Biochemist: What are the two sequences?

Structural biologist: The target is the ribosomal-processing cysteine protease Prp from Paenibacillus, possibly just one domain of it: MDNRINITDPFFQDYDQQKDIERQRAILDEEVRDPFIITFYFNAQDHDSIYGFIAKGTTGFTQYGYDIIAAGVSSLSINTINSIKQFTEDAAEIETKKNFAKCIIKGRVSKEAIILFKSLRLGMYAIQSTYGEKFITIEEVKLGKSKKIFGWLG

The starting design is a 66-residue minibinder: SDPLEHLEVAEIIASGMDPATAAVLRRAIAVVKRHPNPEERAQRLLDAIFSDDDEEGAATVRRILQ

Biochemist: Where does the binder sit?

Structural biologist: Its first helix lies across the target's strands. Binder E5 pairs with target K56, H6 hydrogen-bonds to target Y41, and V9, I12 and I13 cover a patch that includes target Y51, I104 and L143. The other helices meet the target's C-terminal stretch, around K148, F150 and W152. All structures and outcomes here are computed, so no verdict reflects a measured affinity.

Biochemist: What does the first round, L46F/D54S/A59V/R62H, do to the binder?

Structural biologist: Predicted binding is reduced, and the starting design remains the incumbent. Serine cannot make the salt bridge that binder D54, in helix 4, forms with target K148, while the other three positions had little or no contact. The variant has no reliable pose, so the cause stays open.

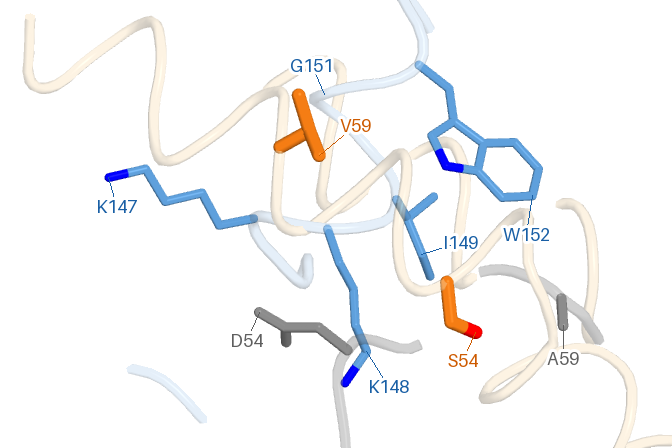
D54S and A59V laid onto the earlier pose near target K148 and W152, with old side chains gray, new ones orange and target residues blue. Each close-up shows one of several predicted models, with close polar atoms joined by dashes; the description keeps to bonds found in a majority of the models.

Biochemist: What about A20E/R41V?

Structural biologist: Predicted binding is greatly improved, and this becomes the incumbent. Neither new side chain, in helices 2 and 3, holds a contact with the target. Elsewhere, binder I13 trades target L143 for I104 and gains a backbone hydrogen bond to target G107, which binder M17 now touches too. The effect may be indirect, through how the helices settle, and neither mutation can be credited alone.

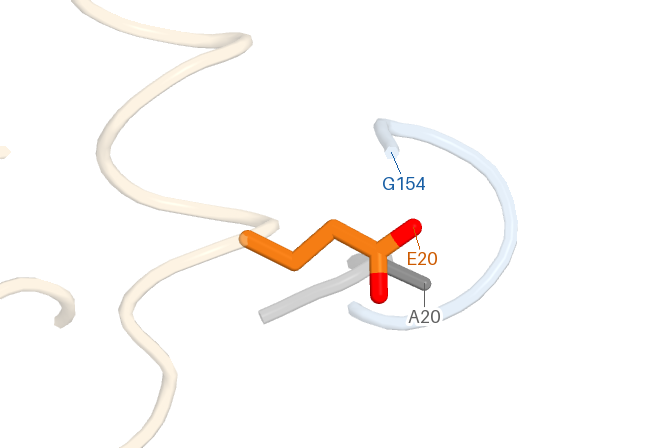
A20E beside target G154.

Biochemist: And I12F/V61I?

Structural biologist: Predicted binding is sharply reduced. In helix 1, F12 keeps isoleucine's contacts with target E93 and I104 and adds K106, while I61 in helix 4 still meets target L153. Binder V9 loses target L143, so the extra bulk may disturb the helix's seating.

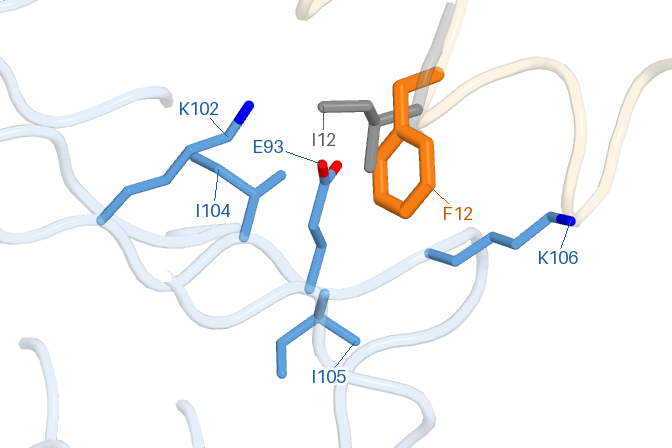
I12F among target E93, I104 and K106.

Biochemist: How does G57V/V61F fare?

Structural biologist: It reduces predicted binding. Both helix 4 residues grow without finding new partners: position 57 still grazes target W152, and 61 still rests on target L153. Binder I49 gains target F150, but the contacts don't explain the decline.

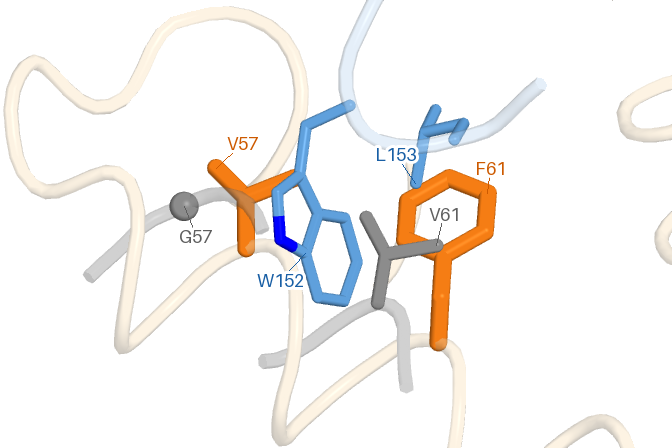
V61F and G57V near target W152 and L153.

Biochemist: Next is E5M/V9I, in helix 1.

Structural biologist: Predicted binding is heavily reduced. Methionine keeps glutamate's packing on target I54 but has no charge to pair with target K56. I9 stays on target Y41 and I104, exchanging L143 for I54. The lost salt bridge or crowding at position 9 could be responsible.

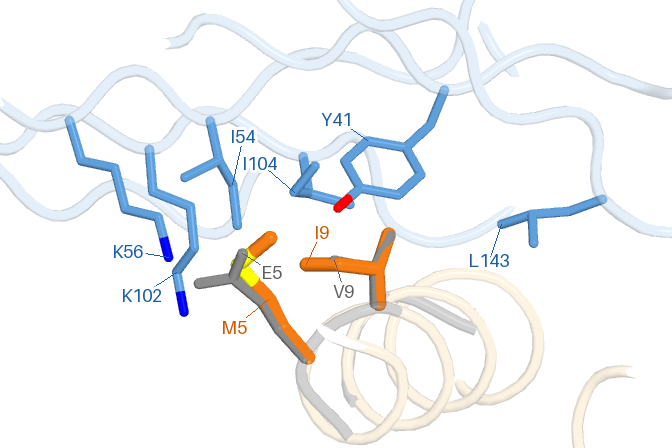
V9I and E5M with target Y41, I54, K56 and I104.

Biochemist: What happens with A10R/I12R?

Structural biologist: Again, predicted binding is much reduced. R10 keeps alanine's contact with target L143 and hydrogen-bonds to the target's G144 backbone. R12 forms a salt bridge with target E93, but leaves I104 and brings positive charge close to target K106. Binder H6 also loses its hydrogen bond to target Y41. The new polar bonds seem not to repay those costs.

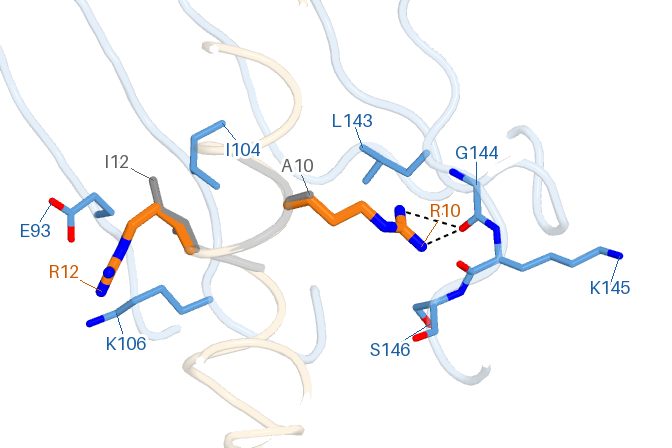
I12R and A10R near target E93, K106, L143 and G144.

Biochemist: And E20D/L25Y, in helix 2?

Structural biologist: Predicted binding is essentially unchanged, so the incumbent stays. Neither acid at position 20 engages the target. Y25 reaches target F150, which leucine did not, and binder V24 and I49 join it, while binder F50 loses target K142. More packing around F150 brings no net gain here.

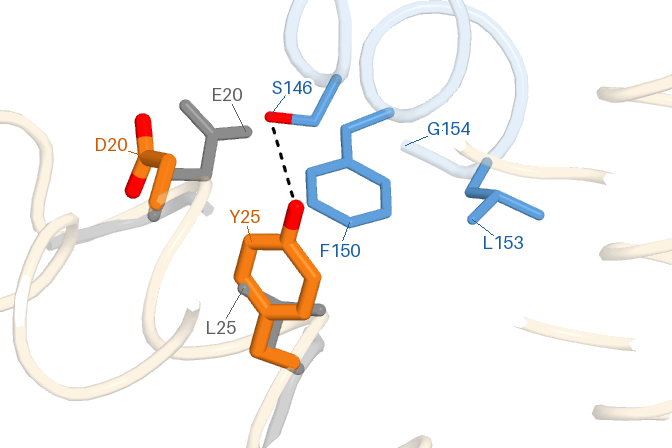
L25Y and E20D near target F150 and L153.

Biochemist: What does M17D/D54E give?

Structural biologist: Predicted binding is improved, and both mutations are carried forward. In the loop after helix 1, D17 touches target G107 as methionine did. The incumbent's D54 lay against target K148 and I149 with no salt bridge, whereas the longer glutamate pairs with K148. That reach may help, as might an acid near the target's basic loops, but the two aren't separated.

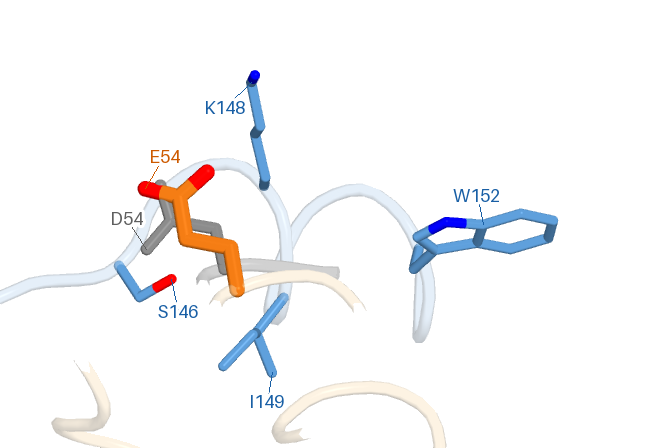
D54E with target K148 and I149.

Biochemist: Then S1Y/H6V?

Structural biologist: This leaves predicted binding unchanged, and it isn't adopted. The N-terminal serine only brushed target E139, while tyrosine lies on target V141. V6 keeps V141 but loses histidine's packing and hydrogen bond with target Y41. Binder E5 now hydrogen-bonds to that tyrosine, which may compensate.

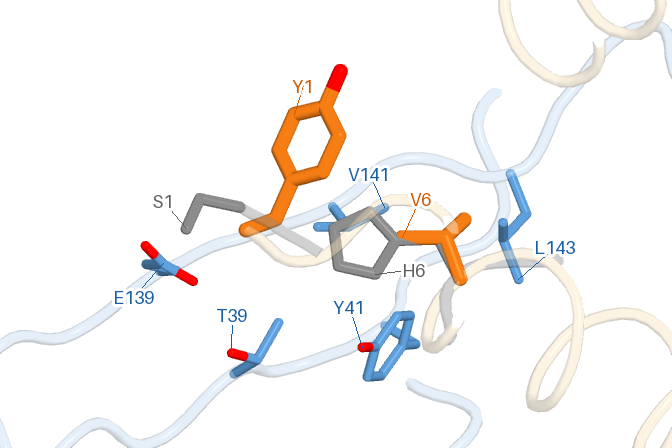
H6V and S1Y near target Y41, E139 and V141.

Biochemist: What about E54Y/A58V, in helix 4?

Structural biologist: Predicted binding is about the same, and the incumbent holds. Y54 still lies along target K148, replacing the salt bridge with a hydrogen bond to its backbone. Position 58 moves from target I149 to W152. The charge pair therefore looks replaceable, at least in this combination.

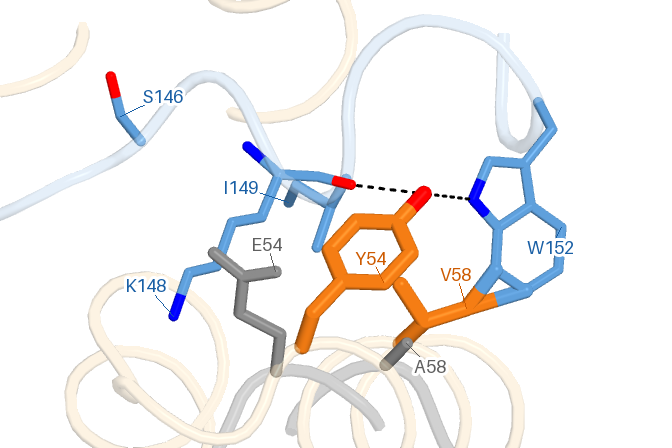
E54Y and A58V beside target K148, I149 and W152.

Biochemist: And S1M/I12T?

Structural biologist: Predicted binding is reduced. M1 merely skims target E139, like serine. T12 retains target E93 and I104, and its hydroxyl adds a hydrogen bond to E93. Threonine offers less nonpolar surface than isoleucine, which may matter beside I104, though M1 could contribute.

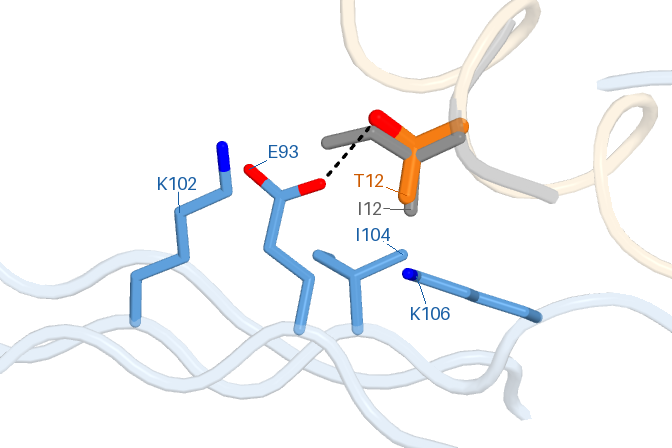
I12T next to target E93 and I104.

Biochemist: What if I12T comes with G16F, as I12T/G16F?

Structural biologist: Then predicted binding is strongly reduced. T12 again hydrogen-bonds to target E93. At the end of helix 1, F16 presses on target K106 and G107, which glycine scarcely reached, and binder I13 loses target I104. The ring may wedge the helix away, although G16F never appears alone.

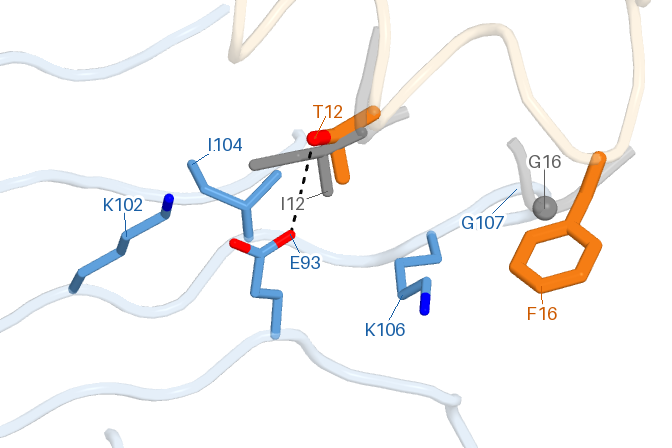
I12T and G16F with target E93, I104, K106 and G107.

Biochemist: How about H6D/I12Q/I13E/A58N?

Structural biologist: Predicted binding is effectively unchanged, so we keep the incumbent. D6 preserves the hydrogen bond to target Y41. Positions 12 and 13 both leave target I104, but Q12 hydrogen-bonds to target K102, and E13 pairs with target K145 while retaining Y51 and the G107 backbone bond. N58 turns packing on target I149 into a hydrogen bond with its backbone. Well-matched polar partners can apparently offset lost hydrophobic contact.

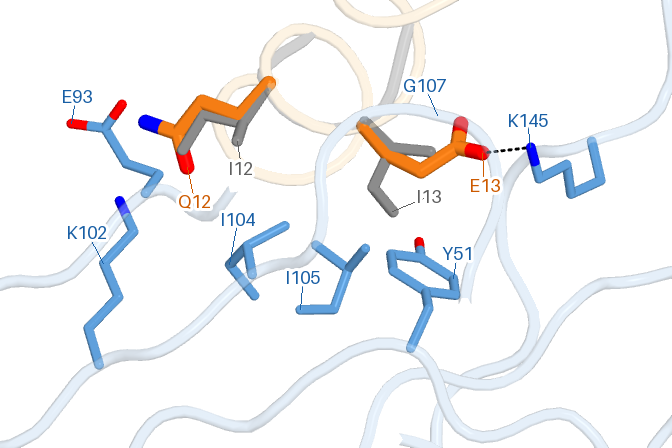
I13E and I12Q among target Y51, K102, G107 and K145.

Biochemist: What comes of V9L/A10V?

Structural biologist: Predicted binding is greatly reduced. L9 adds target L143 to Y41 and I104, and position 10 goes from grazing L143 to lying on target S146. The pose shifts, pulling binder E5 off target I54 and binder H6 off target Y41. This face of helix 1 may lack room for larger side chains.

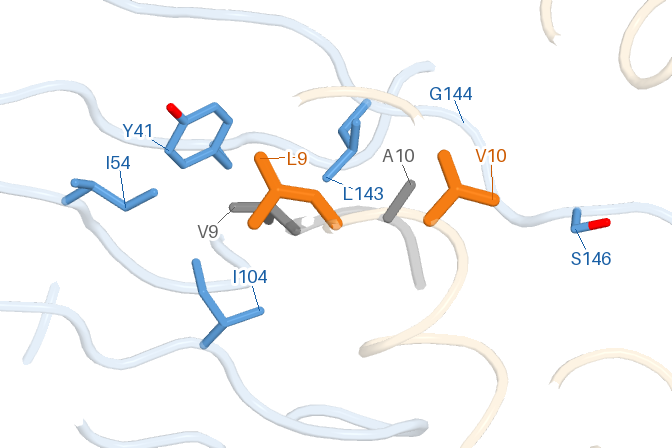
V9L and A10V near target Y41, I104, L143 and S146.

Biochemist: And L25A/A59R?

Structural biologist: There is a large reduction in predicted binding. Neither original residue had a lasting target contact; A25 now meets target F150, and R59 in helix 4 finds no partner. Binder I13 loses target I104, and both I13 and D17 let go of target G107. Perhaps L25 supports the binder's own fold, a job tyrosine could do but alanine could not.

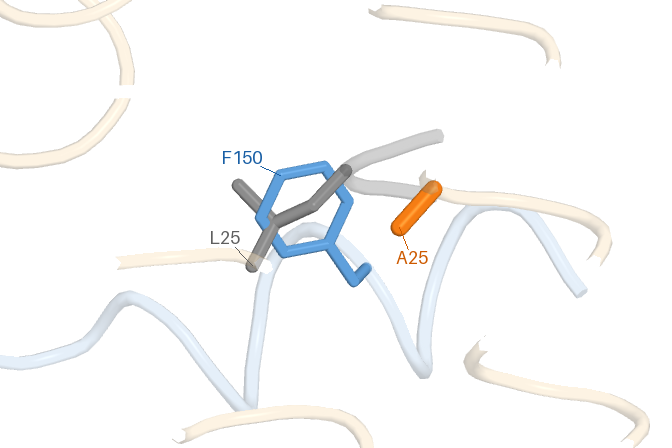
L25A beside target F150.

Biochemist: What does E5P/D17E/I49V/R62L do?

Structural biologist: Predicted binding is markedly reduced. P5 gives up target I54 and the K56 salt bridge, and proline can distort a helix. E17 adds a hydrogen bond to the target's R108 backbone, position 49 in helix 3 moves from target F150 to I149, and L62 settles on target L153, which arginine only grazed. Proline is a plausible culprit, but one of four.

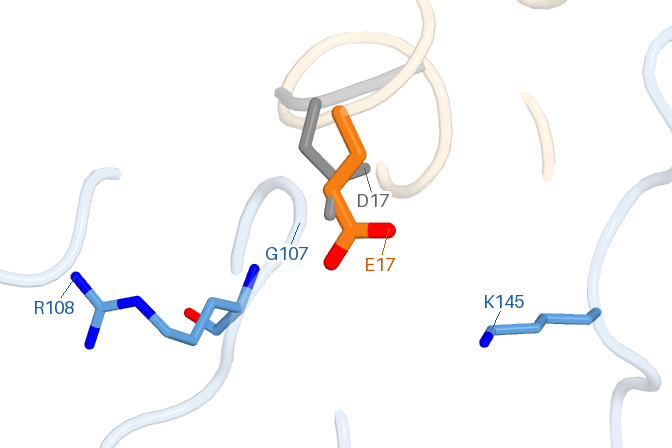
D17E near target G107 and R108.

Biochemist: And V9I/D17Q?

Structural biologist: Predicted binding is steeply reduced. I9 again adds target I54 to Y41 and I104. Q17 keeps target G107 but drops the negative charge, and binder I49 loses target F150. Both V9I variants fare badly, which hints at a tight fit for valine, though each carries a second mutation.

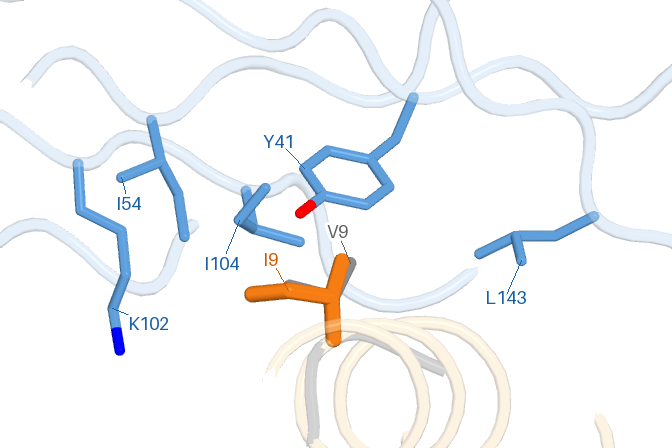
V9I among target Y41, I54 and I104.

Biochemist: What about E5F/V9L?

Structural biologist: Predicted binding is severely reduced. Phenylalanine cannot replace glutamate's salt bridge to target K56, and leucine enlarges the residue facing target Y41 and I104. No dependable pose emerges, so the new contacts are unknown.

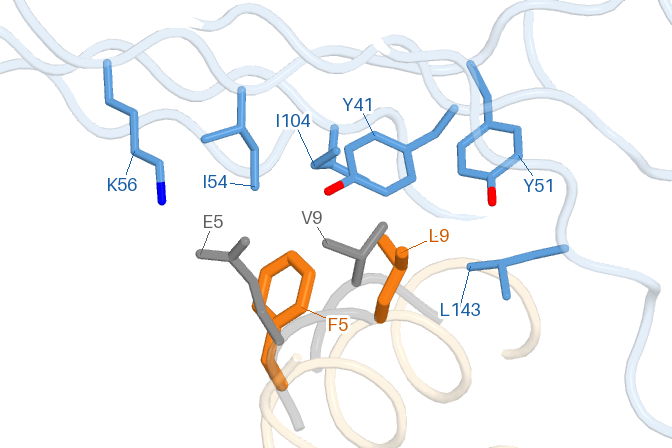
V9L and E5F near target Y41, K56 and I104.

Biochemist: And D2S/T21L/H35N/P38D?

Structural biologist: Predicted binding is improved, making this the incumbent. In helix 2, L21 lies on target S146, where threonine met F150. The loop residues S2, N35 and D38 make no stable target contacts. Binder S1 now rests on target T39 and hydrogen-bonds to E139, and binder E5 takes over the hydrogen bond to target Y41 from H6. Better anchoring of the N-terminus may explain the gain, but no mutation is isolated.

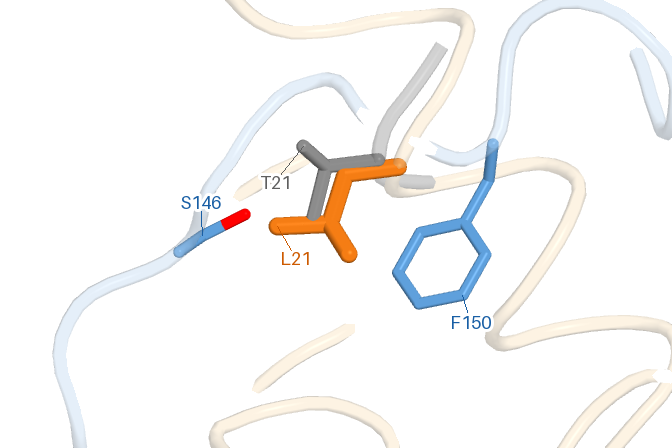
T21L near target S146 and F150.

Biochemist: Which design is best overall?

Structural biologist: That one, with D2S/M17D/A20E/T21L/H35N/P38D/R41V/D54E relative to the start. Its predicted binding is greatly improved and its modelled interface is confident: SSPLEHLEVAEIIASGDDPELAAVLRRAIAVVKRNPNDEEVAQRLLDAIFSDDEEEGAATVRRILQ

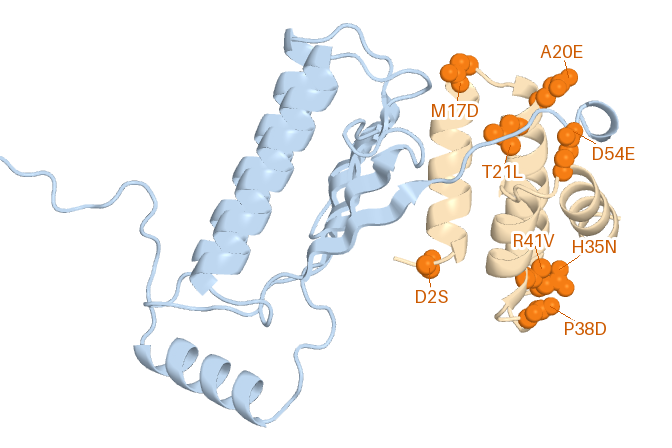
The final complex, with the target pale blue, the binder pale orange and side chains that differ from the start as orange spheres.

Biochemist: So what does this target want from a binder?

Structural biologist: The predictions favor a closely fitted first helix. That means glutamate at binder position 5 for target K56 and Y41, and a compact valine at 9 against target Y41 and I104. Isoleucines suit 12 and 13, with the backbone of 13 bonded to target G107, although glutamine and glutamate are tolerated in one combination that finds polar partners. Position 6 is more permissive.

Around that helix, the best design has binder S1 bonded to target E139, and acids at 17 and 54, beside target G107 and K147. Its nonpolar L21, V24, F50 and V61 cover the target's C-terminal stretch, from G144 to L153.

The predictions argue against removing the acid at 5, enlarging 9, 10, 16 or 61, putting phenylalanine, arginine or threonine at 12, and shrinking L25. All of these come paired with other mutations, so they are inferences. What they suggest is to preserve the seating of helix 1, since added contacts alone often bring no predicted gain.